Designing a minibinder against alanine racemase

A tyrosine on a strand near the N-terminus marks the site on this target, alanine racemase from Campylobacter hyointestinalis (possibly a single domain of it). All structures here are computed, and effects on binding are estimated from those models rather than measured.

Target: MNDENLLQVATKYGTPSYLFDLNSLENRLTAIKEILDNKYELCYAMKANPFLLNFMQNSVDVIEVCSPGELEICINLKINPTKIIYSGVVKTEQDIKRALDFKVGILTAESPNQLLLINRIANEYGIKVNVILRLSAWGQFGMRRSELVKAFQNADKYTNVNFVGLHYYAGTQRKKMDLIKDDLDKIFSLRSEISQFIKSENFLIEYAPGLGVSIFENDDFNDTLGNLKCLKKNT

Starting binder, 81 residues: GKYRILRFVFLGIKAYFVMEIDDDDDDDDDDDEEREYTVQAILLDPDTLEAVEENPTKARFTLREVSTPEGAAKLAERIFN

A model of the two together, with the target as the first chain:
Amino acid sequence: MNDENLLQVATKYGTPSYLFDLNSLENRLTAIKEILDNKYELCYAMKANPFLLNFMQNSVDVIEVCSPGELEICINLKINPTKIIYSGVVKTEQDIKRALDFKVGILTAESPNQLLLINRIANEYGIKVNVILRLSAWGQFGMRRSELVKAFQNADKYTNVNFVGLHYYAGTQRKKMDLIKDDLDKIFSLRSEISQFIKSENFLIEYAPGLGVSIFENDDFNDTLGNLKCLKKNT
Amino acid sequence: GKYRILRFVFLGIKAYFVMEIDDDDDDDDDDDEEREYTVQAILLDPDTLEAVEENPTKARFTLREVSTPEGAAKLAERIFN
């Protein structure tokens, strides 16, 4: 965008101004979706920065919320709650009730204790809640692989929870495709290990390589397990 | 007046900072002093030059902080992130 056009906008709206080129954002999102071969959903993690949320809710499939404050922003903006994944290492009983009252689409279980809490509150509400389980990169946040596998092995004991997917965040942003491929290999190895315990018709894999964009596999479990091979085309 | 135009990337988006600057010769002494500004964050359709969304926010900063693209990016992180 040239200086004449920037000044034209600045004169109209006033200065000082930050101008954000939505065409560059839309082009980036379109390119990502094409590389994903349109078999995967795109998630926007809103973080504490809501100013893009109103635009992004129409450009992505899913909004990730990581705090009660972020959830309140979504409630106030009337974001479609079925588009929301409510993540976060700290979720109190009241936070979970707020999310269920709003009817968010998915909750992330970041520990075995959090999974138990979600199941208990869902039981109190008389509902089943869709949950994805977070795989830890190094034990600080998320479940260890063994804890996650054990949860899937015992899925029938969580009578008010539907295990609909996995969440993996490596703890650092990825700048190289080889590192992304290593992460995905780890995720797929885990999915293969738990595959006999998966009951969801559509099993989701949330992968966060950075920049507030997460990659989902929106795959019908009955027919396919390997659709994330399209991510290798992203290089 | 004249305008300061800085180009950078913010959250993977091409971004620009534009500010009208006085022609006054006293700017060197004023650069160290923080001032309160109303800063517009504009999500722009570059084909039509129309704002899809405008977000005015009050922020305090110095002219020195917004003398480079890196400074403008740090300020954006403080205001919007």

The tyrosine is target Y18, and binder strands 2 and 3 pair with either side of its strand. Each step makes substitutions in the parent sequence, the best binder so far.

1. What does L49G+E54V+N55V do, when binder L49 rests on target N5 and V9, E54 on target Y13, and N55 grazes target F51? Predicted affinity hardly changes, and the parent sequence stays. G49 keeps only faint contact, while V54 still meets target Y13 and V55 settles against target F51. Gains and losses may cancel.

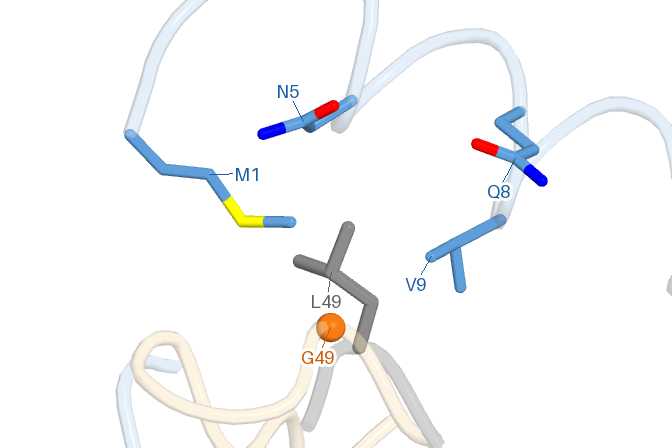
L49G beside target M1, N5, Q8 and V9, with the old side chain gray, the new one orange and target residues blue. These views use one predicted model apiece and draw its polar contacts as dashes; some don't hold up in repeat predictions, and the text doesn't count them.

2. How does F17L+F61Y+A72L fare, given that both phenylalanines touch target P16, F17 also meets target Y18, and the A72 backbone hydrogen-bonds to that tyrosine? It scores below the parent sequence and is dropped. L17 and Y61 only brush the target, and L72 trades the hydrogen bond for packing, suggesting a poorer fit around target P16 and Y18.

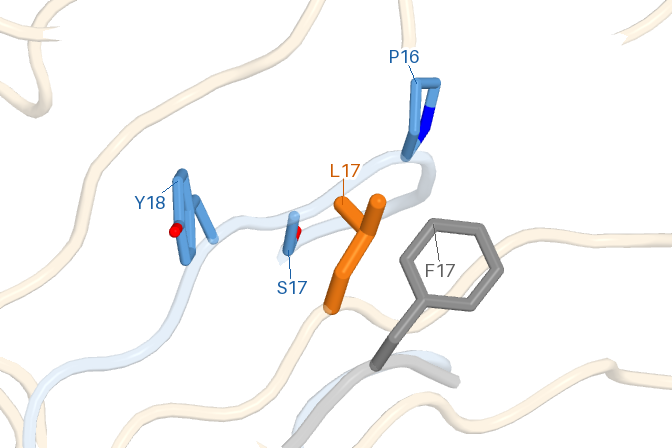
F17L with target P16, S17 and Y18.

3. What follows from I5Q+F8D+V39H, where binder I5 lies against target D3 and L7, F8 against target Y18, and V39 against target P16 and Y18? Predicted affinity decreases sharply, and the variant is discarded. No reliable binding arrangement emerges. Making these hydrophobic strand positions polar may undermine the interface or the fold.

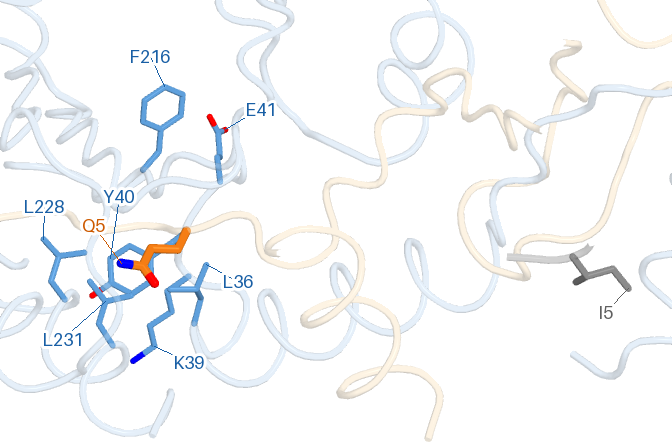
I5Q laid onto the parent's pose, with target residues including L36, Y40 and F216.

4. Binder Y16 pairs its backbone with target L19, L43 sits among target F20, L22, F51 and L52, and A72 bonds to target Y18; what does Y16P+L43A+A72H bring? The calculation strongly disfavors it, and the parent sequence stands. The binder cannot be placed with confidence. Proline lacks the amide hydrogen used in strand pairing and alanine fills less space, so either could contribute.

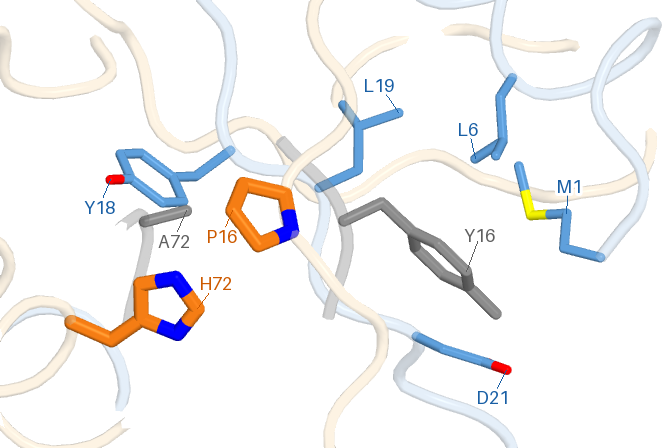
Y16P and A72H laid onto the parent's pose, with target M1, L6, Y18, L19 and D21.

5. What about I13A+A72L+A76V, with I13 contacting target F20, L25 and L52, and both helix 3 alanines bonding through their backbones to target Y18? It scores far below the parent sequence and is set aside. The model gives no dependable pose. Larger helix residues may crowd the tyrosine, while A13 offers less hydrophobic surface.

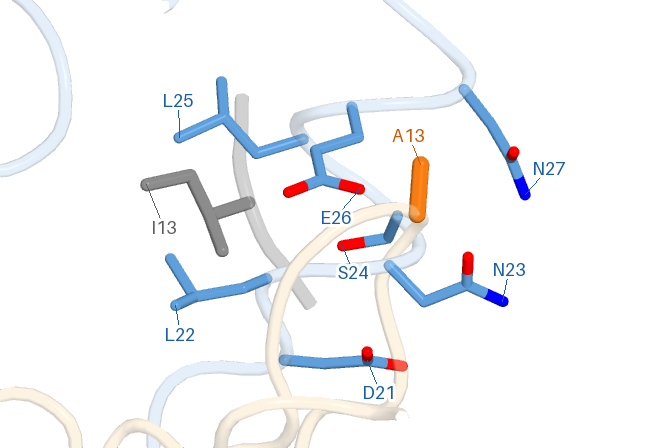
I13A laid onto the parent's pose, with target D21 through N27.

6. How does V18F+E50K+F61L compare, when binder V18 touches target A10, E50 grazes target Y13, and F61 meets target P16? It is predicted to be tolerated, with no clear gain, and is not carried forward. F18 keeps the strand pairing and reaches target L6, L7, A10 and T15, while K50 and L61 make only glancing contact. Binder position 18 apparently has room for a ring.

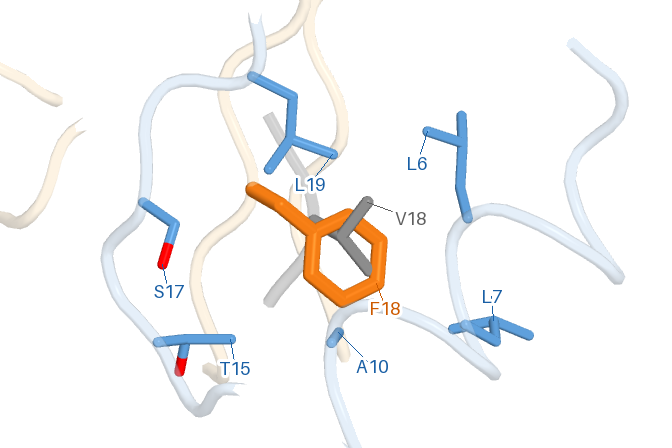
V18F with target L6, L7, A10, T15, S17 and L19.

7. What happens with M19S+Y37T+L49F, where binder M19 and Y37 rest on target P16, and L49 on target N5 and V9? The set is predicted to be severely damaging and is dropped. With the pose uncertain, new contacts cannot be read. Lost cover for the proline or crowding by F49 could be responsible.

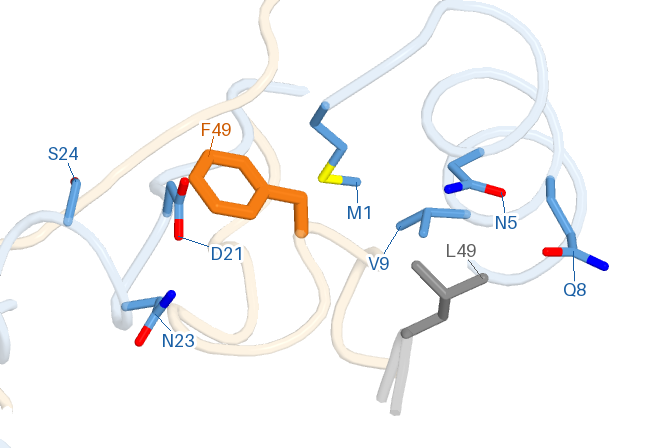
L49F laid onto the parent's pose, with target residues including M1, N5, Q8 and V9.

8. Binder V9 has no lasting contact, Q40 pairs with target P16 and Y18, and F80 lies on target Y18 and F51; what does V9E+Q40N+F80L do? Predicted affinity increases, and this becomes the parent sequence. N40 keeps the pairing and adds a hydrogen bond to the target Y13 backbone, L80 meets target F20 and F51, and E9 remains unengaged. Leucine may suit that aromatic patch better, though no substitution is tested alone.

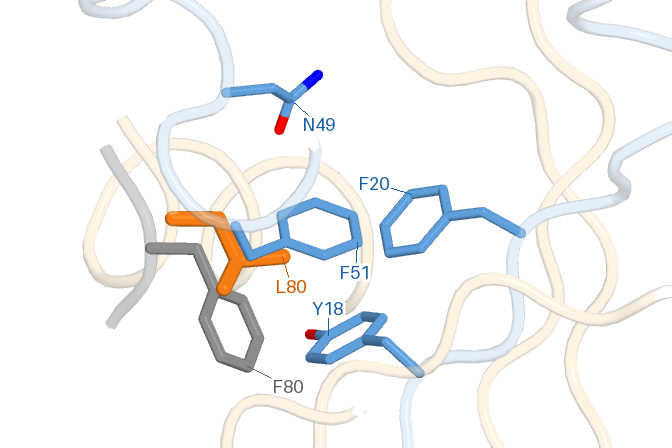
F80L with target Y18, F20, N49 and F51.

9. What comes of I5L+L11G+D32L, when I5 touches target D3 and L7, loop residue L11 skims target A48 and N49, and D32 has no steady partner? The calculation favors it, making it the new parent sequence. The G11 backbone hydrogen-bonds to target R28, L5 retains target D3, and L32 finds no partner, while binder N40 loses its bond to target Y13. Glycine's flexibility may let the loop reach the arginine.

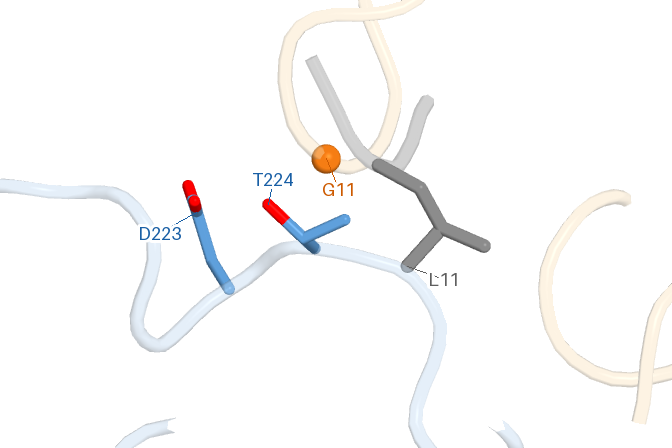
L11G, with the old binder laid onto the new pose, beside target D223 and T224.

10. How does G11L+N55V+P56S fare, with G11 bonded to target R28, and binder N55 and P56 resting on target F51 and P50? Predicted affinity decreases, so the parent sequence stays. L11 meets target T224 and L225 instead of the arginine, V55 keeps target F51, and S56 loses contact. The new packing seemingly fails to repay what both loops give up.

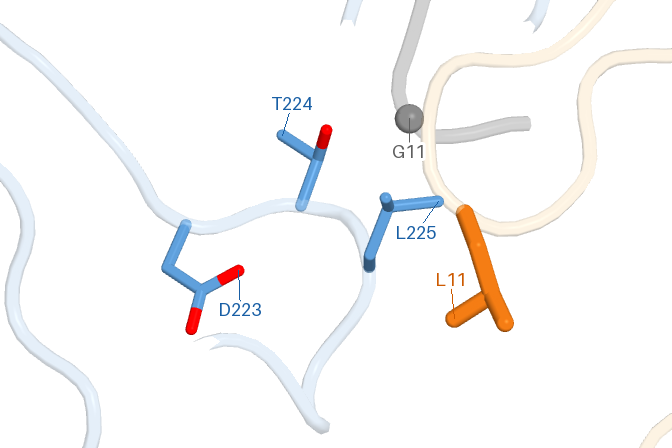
G11L with target D223, T224 and L225.

11. What does G11E+D45N+N55T change, given that G11 bonds to target R28, D45 touches target L22, and N55 touches target F51? The variant scores below the parent sequence and is not kept. E11 forms a salt bridge with target K47, N45 keeps its contact, and T55 spreads over target N49, P50 and F51. Losing the arginine bond may again matter, although binder position 55 changes in both steps too.

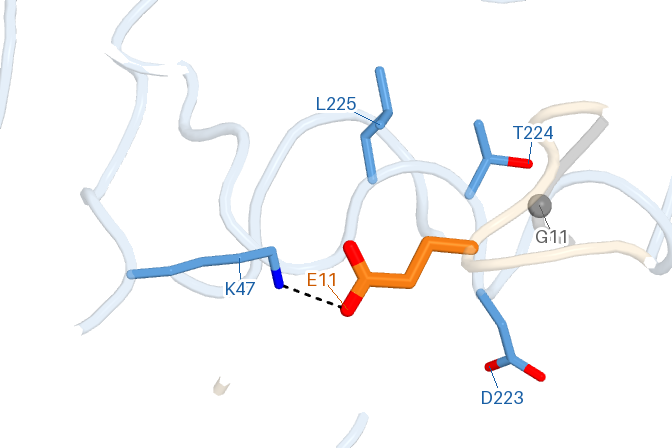
G11E with target K47, D223, T224 and L225.

12. Binder K14 meets target D21 and S24, Y16 meets target M1, L6 and L19, and L80 lies among target F20, F51, L52 and L225; what follows from K14A+Y16F+L80A? It is predicted to be highly damaging and is discarded. Strand pairing survives, but A14 loses its side-chain contacts, F16 loses target M1, and A80 reaches only target P50 and F51. Backbone pairing probably needs side-chain packing around it.

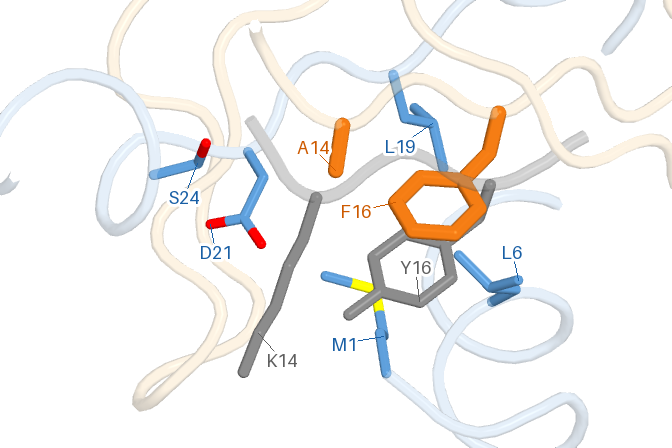
Y16F and K14A with target M1, L6, L19, D21 and S24.

13. What about F8K+K14L+P46H, where F8 rests on target Y18, K14 on target D21 and S24, and P46 on target D21 and N23? Predicted affinity decreases steeply, leaving the parent sequence in place. K8 leaves the tyrosine and L14 keeps only backbone bonds, although H46 gains a hydrogen bond to target D21. As in step 3, removing the F8 ring is a plausible cost.

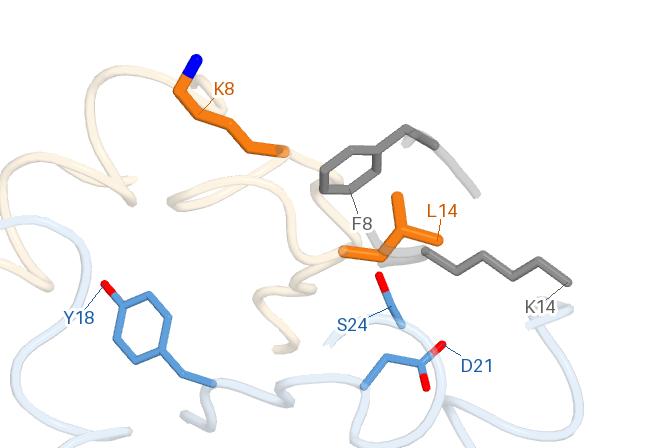
K14L and F8K with target Y18, D21 and S24.

14. How does L5D+V18I+L44F compare, when binder L5 touches target D3, V18 touches target L6, and L44 touches target M1 and V9? It is strongly disfavored by the calculation and dropped. I18 and F44 broaden their contacts, but D5 puts a negative charge beside target D3. Repulsion is a likely contributor.

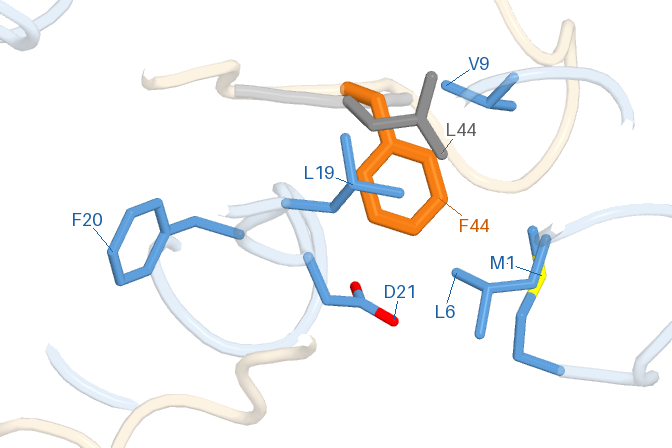
L44F with target M1, L6, V9, L19, F20 and D21.

15. Binder R7 bonds to the target M1 backbone and forms a salt bridge with target D3, E20 bonds through its backbone to target T15, and L44 touches target M1 and V9; what does R7Y+E20M+L44F do? It scores below the parent sequence, which stays. Y7 hydrogen-bonds to target D3 and meets target L6, M20 keeps the backbone bond, and F44 again packs more widely. The lost salt bridge may matter, as may the bulk of F44, shared with step 14.

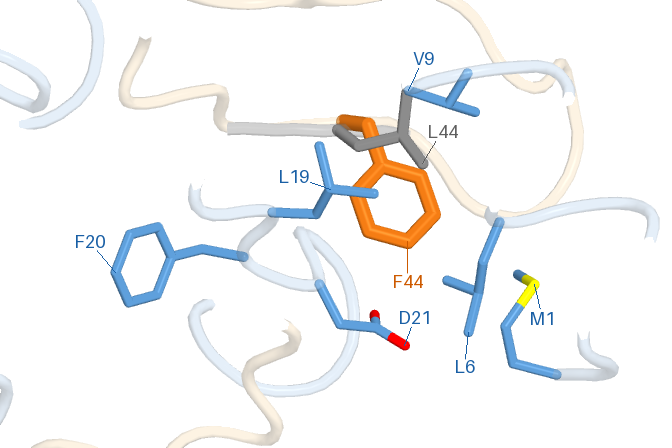
L44F among target M1, L6, V9, L19, F20 and D21.

16. What results from N40Y+I42Y+A51P, where N40 and I42 pair with the target strand, I42 also touches target Y13 and L19, and the A51 backbone bonds to target Y13? Predicted affinity decreases, and the variant is not kept. Both new tyrosines preserve the pairing, but P51 loses the hydrogen bond and binder L43 loses target L22 and L25. Proline's missing amide hydrogen or added bulk on strand 3 may explain this.

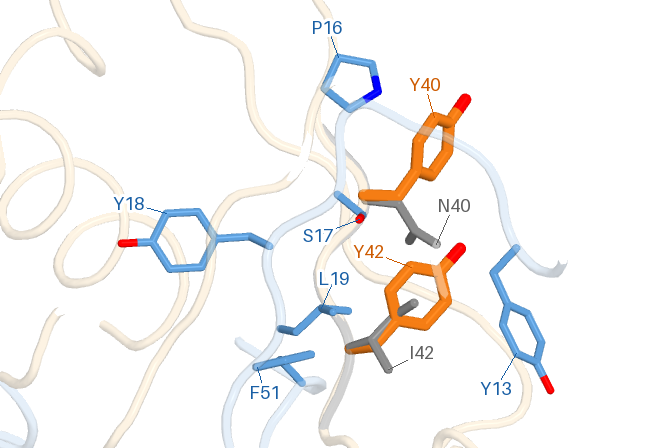
I42Y and N40Y with target Y13, P16, S17, Y18, L19 and F51.

The best design comes from step 9. It carries I5L+V9E+L11G+D32L+Q40N+F80L, scores far above the start and has a confidently predicted interface.

Final binder: GKYRLLRFEFGGIKAYFVMEIDDDDDDDDDDLEEREYTVNAILLDPDTLEAVEENPTKARFTLREVSTPEGAAKLAERILN

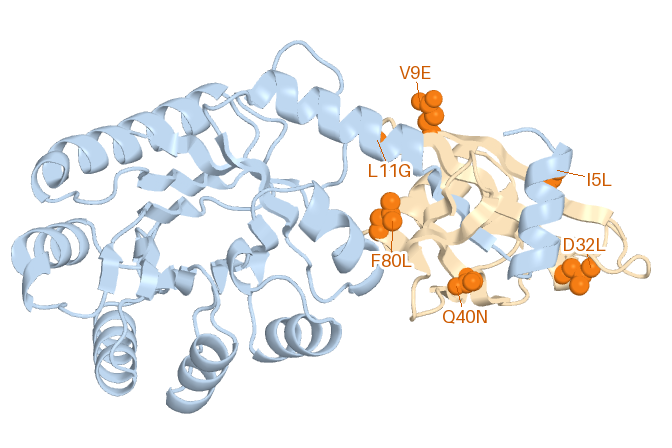
The final complex, with the target pale blue, the binder pale orange and side chains that differ from the start as orange spheres.

The predictions favor a binder that pairs along both edges of the target's Y18 strand, using binder positions 14, 16 and 18 on one side and 40, 42 and 44 on the other. Since substitutions always come in groups, preferences at single positions are inferences. Hydrophobic cover appears central: binder F8, F17, M19 and V39 around target P16 and Y18, binder Y16 on target L6 and L19, binder I13 on target L25, and binder L43 and L80 against target F20, F51 and L52.

Around that core, the models favor alanines at binder positions 72 and 76, glycine at 11, an aliphatic residue at 5, lysine at 14, and arginine at 7 facing target D3. They disfavor variants that shrink the core side chains or make them polar, put an acid beside target D3, or place proline where the backbone hydrogen-bonds. Added bulk, as at binder positions 42 and 44, can bring more contacts without higher predicted affinity.